Biochemist: The target is the Ryanodine receptor Ryr domain-containing protein from an unclassified Yonginvirus, and the binder is a small designed protein. Every structure and every binding outcome in this conversation is a computational prediction, not an experimental measurement.
Target sequence, possibly one domain of the full protein: MKVHKLPEPLMHLILMSAGKVLSESADMNHMLDKADQLMNHEFRDFAQVDDYRGIAFLCHEVNRAYCEALGDTSQPKWDDAPLWQVQSALKGVELHMSGDFPPSASHESWMKEKLDTGWVYGEVKDPEAKTHPCLVPFDQLPPEQKVKDFLFRAVVHAFK
Starting binder, the first incumbent: MSEKQRRAMKAVLRILLRLLPINPKAFIKSALEIAEVFGDEEFSEQLRRLARKFGIEEEEEEE

Predicted starting complex, target first:
Amino acid sequence: MKVHKLPEPLMHLILMSAGKVLSESADMNHMLDKADQLMNHEFRDFAQVDDYRGIAFLCHEVNRAYCEALGDTSQPKWDDAPLWQVQSALKGVELHMSGDFPPSASHESWMKEKLDTGWVYGEVKDPEAKTHPCLVPFDQLPPEQKVKDFLFRAVVHAFK
Amino acid sequence: MSEKQRRAMKAVLRILLRLLPINPKAFIKSALEIAEVFGDEEFSEQLRRLARKFGIEEEEEEE
Repeated sequence: MKVHKLPEPLMHLILMSAGKVLSESADMNHMLDKADQLMNHEFRDFAQVDDYRGIAFLCHEVNRAYCEALGDTSQPKWDDAPLWQVQSALKGVELHMSGDFPPSASHESWMKEKLDTGWVYGEVKDPEAKTHPCLVPFDQLPPEQKVKDFLFRAVVHAFK
Repeated sequence: MSEKQRRAMKAVLRILLRLLPINPKAFIKSALEIAEVFGDEEFSEQLRRLARKFGIEEEEEEE
């Protein structure tokens, strides 16, 4: 499937609907500029992914892009990611490809691994102290953190 | 919604629009779930109307 196959009127209607979510200033020209940026962004490679490693790569890069949009530049590029992070992404892809699981399943698995290796809750992420602010039950995560798991699953489900 | 949450929703929607050419059904499903996470009922309703209007969802009856 190519990025440009969808009917233009449908694309415009989706962008208008998205503009309601995005608009603190619903300017049609602004929305069209954003549509052009999205159509030209390197994520168009989504259409060429055909294996679990490729899906895991996209999940990782999507999360990194999301974090950067929120001012968090701490995520490594896929090629620089430590093995545990690559393996975690692959496990998440395998899970969501195998069935219809809630987004909290990935959080619970990640949290179990962190707790088993000595991490505890802390307001600040600190690898030396082994503290992490997301070591709480999924229902207690703020929405912008919950969304990370929904987004991961969304990318996987696009290739089911 | 806080400023951080608004920024998060914009980022997510920008990313989800990439799924539209690949899998429109996955886009609609994910966008609805995320609208619910942020509590945006108006956006949810628009997404449901959009899906019905253009026949993007292949399973309109869920019963």

Start in the binder's helix 2, with p.Ile34Val. What does trimming that side chain do?

Structural biologist: The mutation is favored by the calculation, so Val34 is carried forward. In the incumbent, Ile34 lies against the target's Val147 and Phe150. Val34 keeps Val147 and lets go of Phe150. The shorter side chain may simply fit this greasy patch with less crowding, though the contacts alone don't show why losing one should help.

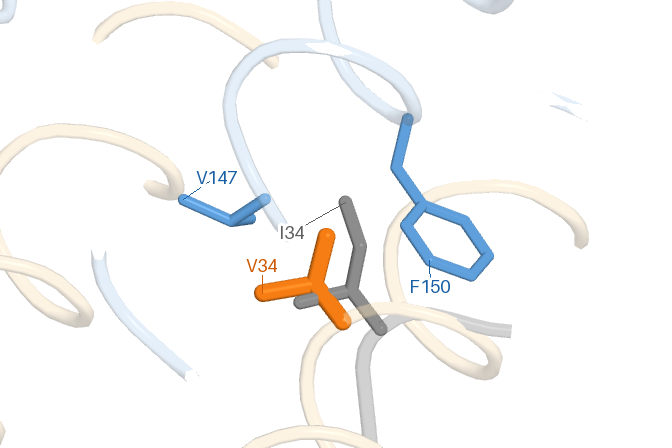
Close-up of p.Ile34Val, with the old side chain in gray, the new one in orange and the target's Val147 and Phe150 in blue. In every panel, a dashed line is a polar contact in that particular model; the description keeps to bonds found in a majority of the models.

Biochemist: Near the start of the same helix, take p.Ala26Val. How does that mutant fare against the incumbent with Val34?

Structural biologist: The calculation favors it, and Val26 joins the incumbent. Ala26 touches only the target's Ala158, whereas Val26 also reaches Ala154 and His157. Nearby, the binder's Val37 gains the target's Val147, while Val12 trades Val147 for Leu151. Lys10 gives up a salt bridge with the target's Glu24. A likely reason for the gain is that the larger nonpolar side chain covers more of the target's surface.

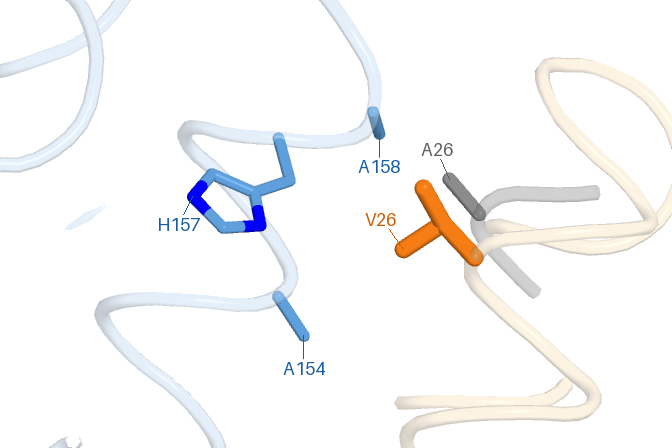
Close-up of p.Ala26Val beside the target's Ala154, His157 and Ala158.

Biochemist: Next door is Lys25. What happens with p.Lys25Glu, which reverses the charge?

Structural biologist: The calculation is indifferent, and the incumbent stays. Lys25 has no lasting contact with the target, and Glu25 makes only a marginal one with the target's His4. Around it, the binder's Pro24 gains His4, Ile22 swaps the target's Phe46 for Met39, and Arg18 loses Phe46. A residue this loosely engaged probably has little influence, whatever its charge.

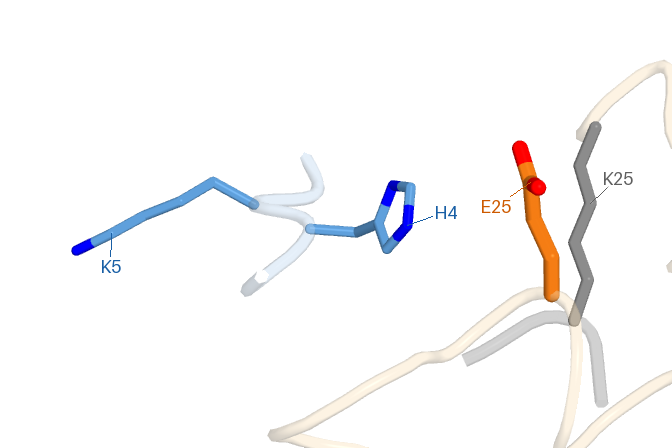
Close-up of p.Lys25Glu with the target's His4 and Lys5.

Biochemist: Now a double mutant in helix 3: p.Phe43Thr together with p.Leu50Phe. One aromatic goes and another arrives.

Structural biologist: This pair is favored by the calculation, and both mutations are carried forward. Phe43 rests on the target's Val21; Thr43 has no steady contact. Leu50 only grazes the target's Ser17, while Phe50 settles against Ile14. The binder also moves on the target, and its Arg18 loses Phe46. The broad aromatic ring at position 50 may suit nonpolar Ile14, but the mutations come together, so neither can claim the gain.

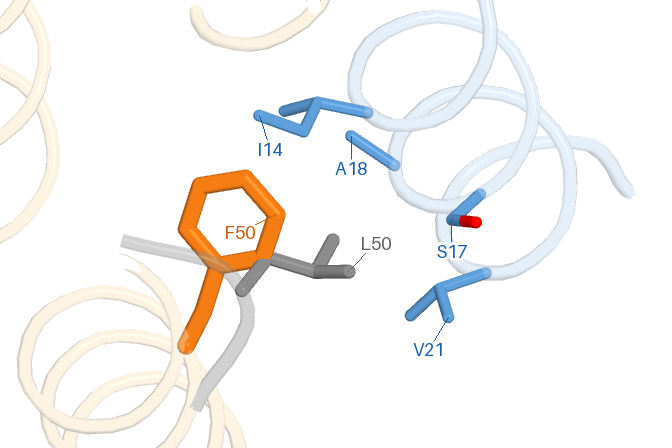
Close-up of p.Leu50Phe, one of the two mutations, with the target's Ile14, Ser17, Ala18 and Val21.

Biochemist: In helix 1, consider p.Lys10Arg, a swap of one positive side chain for another.

Structural biologist: It comes out level with the incumbent, which therefore stays. Both Lys10 and Arg10 lightly brush the target's Leu22. The binder resettles, and its Phe38 loses contact with the target's Glu144. Since the charge is kept and the contact is slight either way, a neutral result is unsurprising.

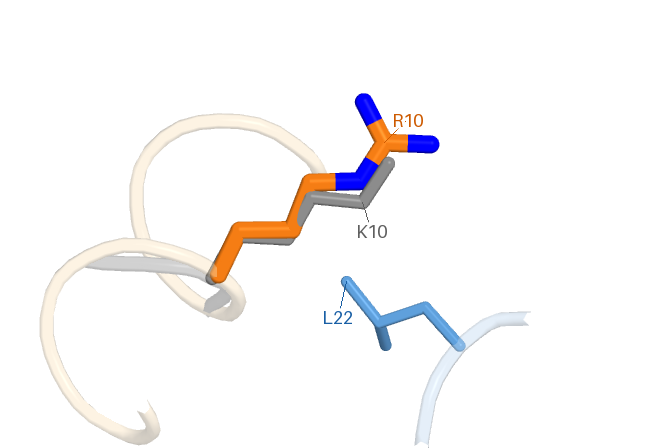
Close-up of p.Lys10Arg near the target's Leu22, with the old binder laid onto the new pose.

Biochemist: What about p.Val26Ala combined with p.Phe50Leu? Both positions return to their starting residues.

Structural biologist: The double mutant is disfavored by the calculation, so Val26 and Phe50 remain. Val26 spans the target's Ala154, His157 and Ala158; Ala26 holds only Ala158. Phe50 leans on the target's Ile14, and Leu50 moves to Ser17 instead. Val37 also loses the target's Val147. The smaller Ala26 probably leaves surface uncovered, in keeping with the gain from p.Ala26Val alone, but how much position 50 adds is unresolved.

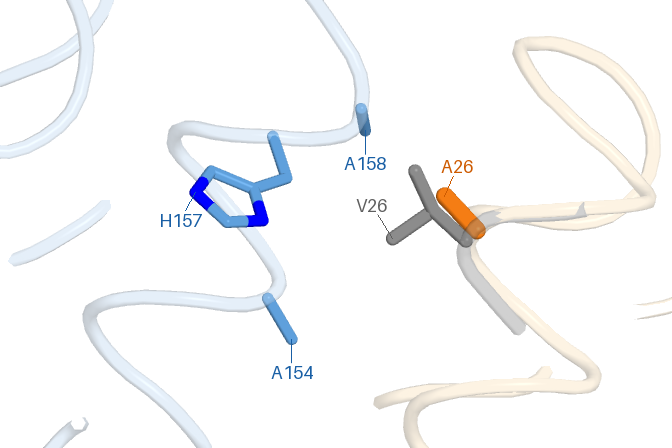
Close-up of p.Val26Ala, one of the two mutations, with the target's Ala154, His157 and Ala158.

Biochemist: Gly55 sits in the loop after helix 3. Does p.Gly55Ala matter?

Structural biologist: Not by this calculation, which sees no real difference; the incumbent stands. Neither Gly55 nor Ala55 has a steady contact with the target. Adding so small a group away from the interface would be expected to change little.

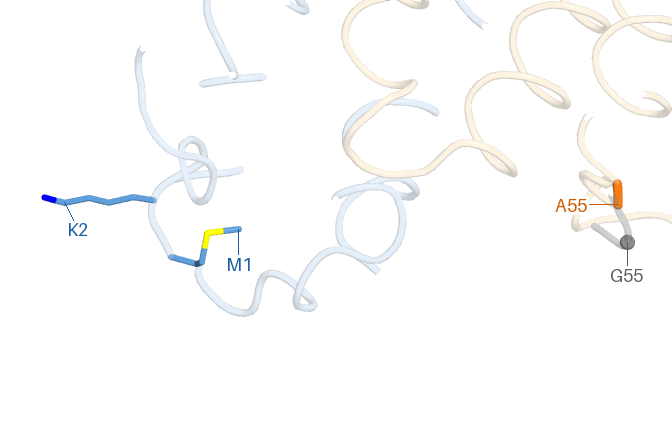
Close-up of p.Gly55Ala with the target's Met1 and Lys2.

Biochemist: Just before it, at the end of helix 3, is Phe54. Consider p.Phe54Glu, an aromatic replaced by an acid.

Structural biologist: The prediction is a draw, and Phe54 is retained. Phe54 sits against the target's Leu10, whereas Glu54 contacts His4 and forms a hydrogen bond with it. The binder shifts as well: Leu17 and Phe50 gain the target's Leu6, and Leu20 gains His4. A polar contact seems to stand in for the greasy one, which may be why the two come out even.

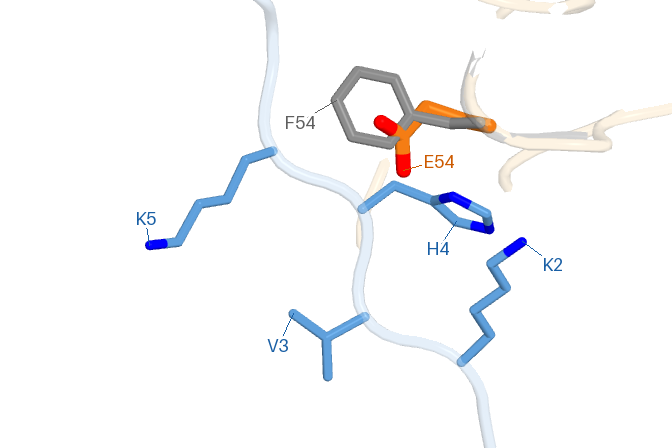
Close-up of p.Phe54Glu near the target's Lys2, Val3, His4 and Lys5, with the old binder laid onto the new pose.

Biochemist: Back to the middle of helix 1, with p.Val12Ala. This is the reverse of the size change at position 26.

Structural biologist: This mutation is neither favored nor disfavored, so Val12 stays. Val12 and Ala12 both touch the target's Tyr66 and Leu151. The binder moves, and Val37 loses the target's Val147. Alanine is still nonpolar, and it apparently suffices to hold the same neighbors here.

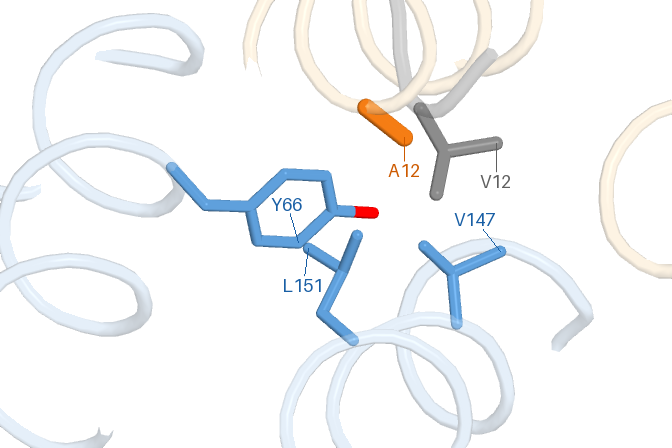
Close-up of p.Val12Ala with the target's Tyr66, Val147 and Leu151.

Biochemist: Asn23 lies in the loop between helices 1 and 2. How does p.Asn23Met, a polar residue exchanged for a longer greasy one, compare?

Structural biologist: It is strongly disfavored by the calculation, and Asn23 stays. The side chain of Asn23 forms a hydrogen bond to the backbone of the target's Ala158 and also rests against that residue. Met23 still touches Ala158 but has no such bond. The losses spread: Leu19 and Val26 both give up Ala158, and Ile22 gives up the target's Phe159. Methionine's nonpolar side chain likely cannot replace what the polar one provides.

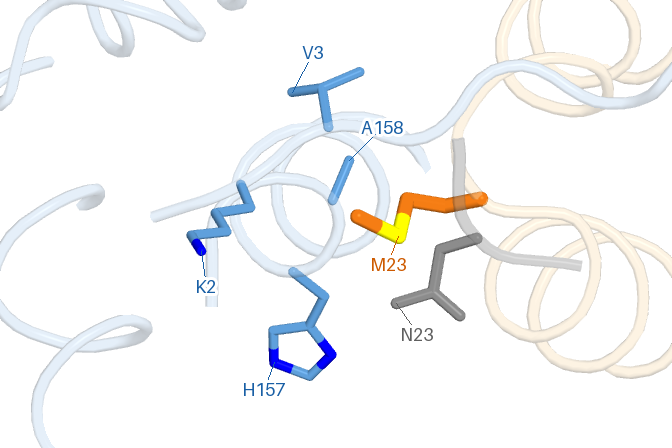
Close-up of p.Asn23Met with the target's Lys2, Val3, His157 and Ala158.

Biochemist: Near the start of helix 1, what does p.Gln5Glu do by adding a negative charge?

Structural biologist: Very little overall: the mutant ranks alongside the incumbent, which is kept. Gln5 lies on the target's Pro143, while Glu5 ends up near Glu144, a residue of the same charge. Phe38 loses Glu144, but Phe50 gains the target's Ala18, and Lys29 is no longer close to the like-charged Arg153. The new repulsion may be offset by these small changes.

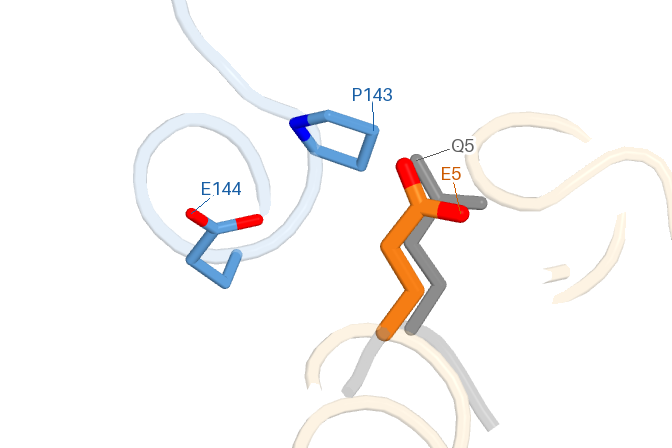
Close-up of p.Gln5Glu with the target's Pro143 and Glu144.

Biochemist: Ile15 is in the middle of helix 1. What follows from p.Ile15Asp, which puts an acid there?

Structural biologist: The calculation rates the mutant about equal to the incumbent, so Ile15 remains. Ile15 nestles among the target's Val62, Ala65, Tyr66 and Leu151; Asp15 keeps only Val62 and Leu151. The binder adjusts its position, with Leu19 gaining the target's Val155 and Val34 gaining Phe150. Those gains may compensate, but an acid against nonpolar neighbors would normally be expected to cost something, and the contacts don't fully explain why it doesn't.

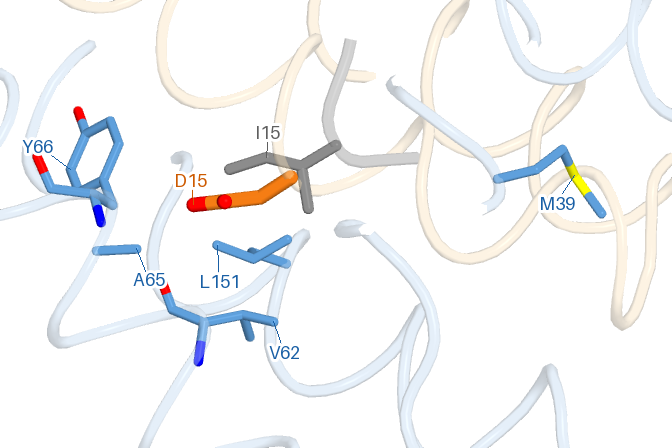
Close-up of p.Ile15Asp with the target's Met39, Val62, Ala65, Tyr66 and Leu151.

Biochemist: Return to p.Lys25Glu, now that the incumbent carries Thr43 and Phe50. Does the new background change the answer?

Structural biologist: No, the two are again indistinguishable, and Lys25 is kept. Neither Lys25 nor Glu25 holds on to any target residue in this background, although the binder as a whole shifts. With nothing nearby to attract or repel it, the charge probably matters little.

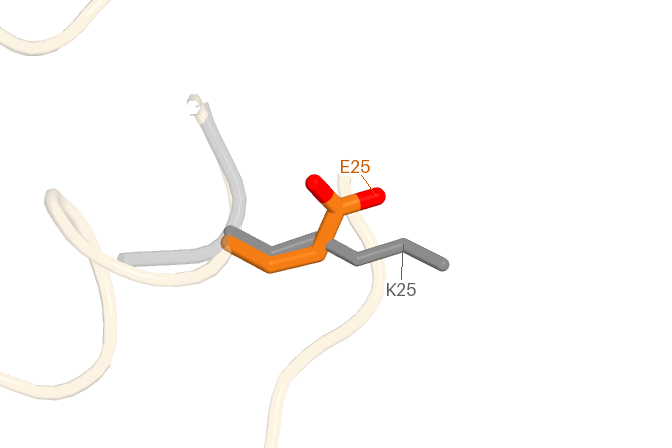
Close-up of p.Lys25Glu in the later incumbent, with the old binder laid onto the new pose and no target residue close enough to be drawn.

Biochemist: Further along helix 1, take p.Arg18His.

Structural biologist: The outcome is flat, and the incumbent keeps Arg18. Its earlier contact with the target's Phe46 is already gone, and neither Arg18 nor His18 maintains a contact now. A side chain without a partner likely leaves the prediction unmoved.

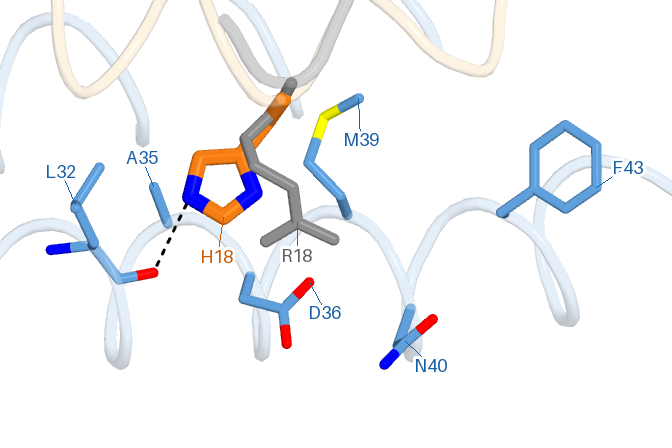
Close-up of p.Arg18His with the target's Leu32, Ala35, Asp36, Met39, Asn40 and Phe43.

Biochemist: Another double mutant: p.Leu17Met in helix 1 with p.Ser30Lys in helix 2. What does the calculation make of the pair?

Structural biologist: It disfavors the pair by a large margin, so Leu17 and Ser30 stay. Leu17 sits on the target's Leu15 and Ala18; Met17 leaves both and only skims Met31 and Leu38. Ser30 has a faint contact with the target's Ala154, while Lys30 gains firmer contact there and with His157, including a hydrogen bond to His157, but comes close to the like-charged Arg153. The binder also moves: Val12 loses the target's Leu151, and Asn23 loses both its hydrogen bond and its contact with Ala158. Losing that polar anchor may be part of the cost, but the fault can't be assigned to either mutation.

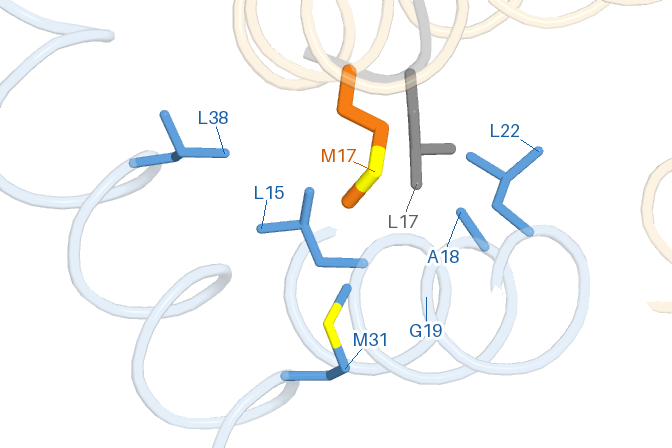
Close-up of p.Leu17Met, one of the two mutations, with the target's Leu15, Ala18, Gly19, Leu22, Met31 and Leu38.

Biochemist: Next, p.Arg18Ile with p.Phe50Val. A charge gives way to a greasy side chain in helix 1, and an aromatic shrinks in helix 3.

Structural biologist: Together they leave the prediction about where it was, and neither is adopted. Ile18 finds the target's Ala35, where Arg18 has no partner. Val50 loses Phe50's contact with Ile14. The binder shifts, Leu19 gains the target's Val155, Ile22 gains Met39, and Lys29 is no longer close to Arg153. A nonpolar gain at one site may cancel a loss at the other, but the pair can't show that.

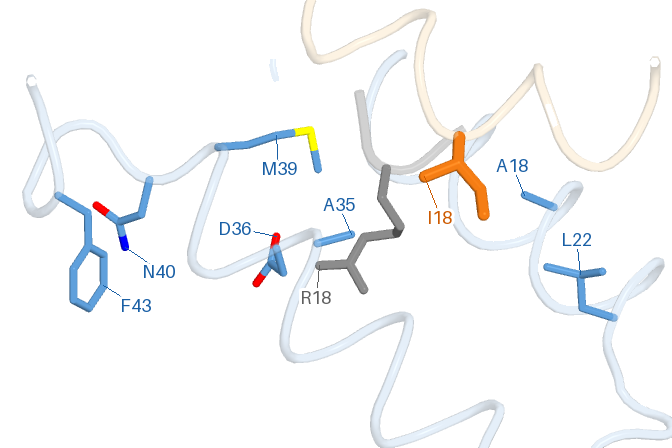
Close-up of p.Arg18Ile, one of the two mutations, with the target's Ala18, Leu22, Ala35, Asp36, Met39, Asn40 and Phe43.

Biochemist: The binder ends in an acidic tail. What does p.Glu60Arg do there?

Structural biologist: Nothing the calculation can distinguish, so Glu60 stays. Neither residue touches the target, although the modelled position of the binder changes. Even a reversed charge probably counts for little this far from a partner.

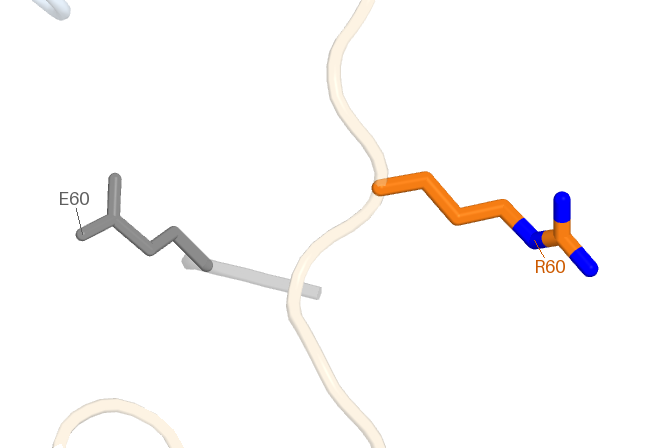
Close-up of p.Glu60Arg, with the old binder laid onto the new pose and no target residue close enough to be drawn.

Biochemist: And p.Glu61Pro, one residue along?

Structural biologist: Again the mutant matches the incumbent, and Glu61 is retained. Glu61 and Pro61 are both free of the target, and the binder shifts. The tail seems to tolerate this change as well as the reversed charge, presumably because it lies outside the interface.

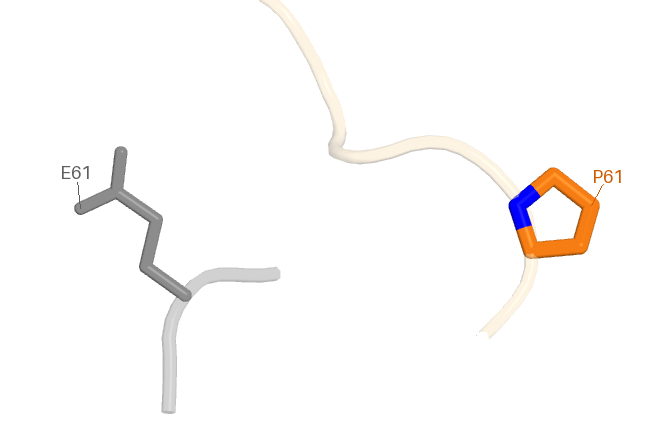
Close-up of p.Glu61Pro, with the old binder laid onto the new pose and no target residue close enough to be drawn.

Biochemist: Consider p.Ala8Gln in helix 1 along with p.Gly55Phe in the loop after helix 3. Both side chains grow.

Structural biologist: The double mutant is disfavored by the calculation, and the incumbent holds. Ala8 touches the target's Tyr66, Leu70 and Glu144; Gln8 keeps Leu70 and Glu144 but loses Tyr66. Its neighbors suffer too, as Lys4 loses Glu144 and Arg7 loses Leu70. Phe55 has no steady target contact, just like Gly55. The bulkier, polar Gln8 may be crowding a close-fitting spot, though a share for Phe55 can't be excluded.

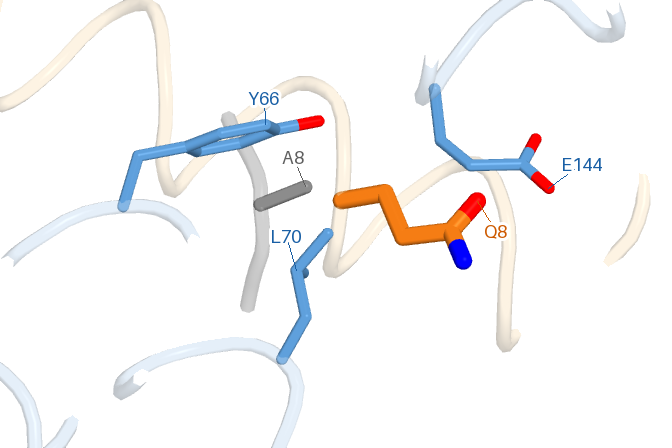
Close-up of p.Ala8Gln, one of the two mutations, with the target's Tyr66, Leu70 and Glu144.

Biochemist: So which design comes out on top?

Structural biologist: The incumbent carrying p.Ile34Val, p.Ala26Val, p.Phe43Thr and p.Leu50Phe. The calculation favors it by a large margin over the starting binder, and its modelled interface is confident.
Final binder: MSEKQRRAMKAVLRILLRLLPINPKVFIKSALEVAEVFGDEETSEQLRRFARKFGIEEEEEEE

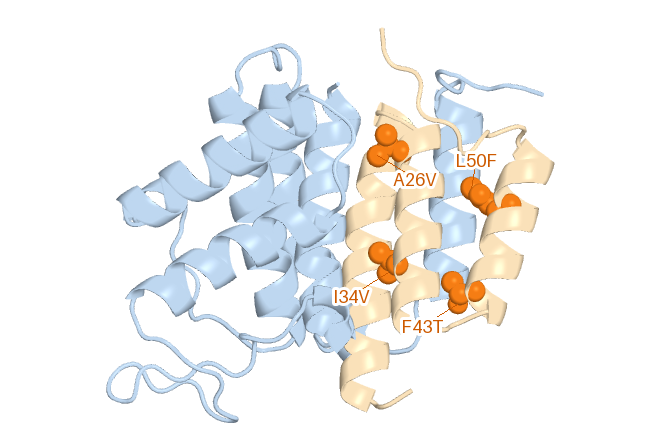
The whole final complex, with the target in pale blue, the binder in pale orange and the side chains that differ from the start as orange spheres.

Biochemist: What, then, does this target want from a binder?

Structural biologist: The predictions favor a grip built mainly from helices 1 and 2, with a polar anchor at the turn between them. That anchor is Asn23, whose side chain hydrogen-bonds to the backbone of the target's Ala158; a greasy replacement is the clearest thing to avoid. Nearby, position 26 favors valine, large enough to cover Ala154, His157 and Ala158. Position 34 does better with valine than with the bulkier isoleucine against Val147.

Along helix 1, nonpolar side chains line the target's Val62, Tyr66, Leu151 and Ala154, yet the surface is forgiving: Ala12 and even Asp15 are tolerated. Position 8 probably needs to stay small, and Leu17 is probably best left alone, but both lessons come from double mutants. So does the case for Phe50 on Ile14, and Val50 paired with Ile18 does no harm. Position 43 seems not to need its phenylalanine, and position 54 accepts either an aromatic or an acid.

Charge pairing looks sensible where the model shows it, with Lys4 facing the target's Glu144 and Glu33 facing Arg153, though neither binder residue is varied here. The changes tried at positions 5, 10, 25, 60 and 61 bring no predicted gain, so effort is better spent where helices 1 and 2 meet the target.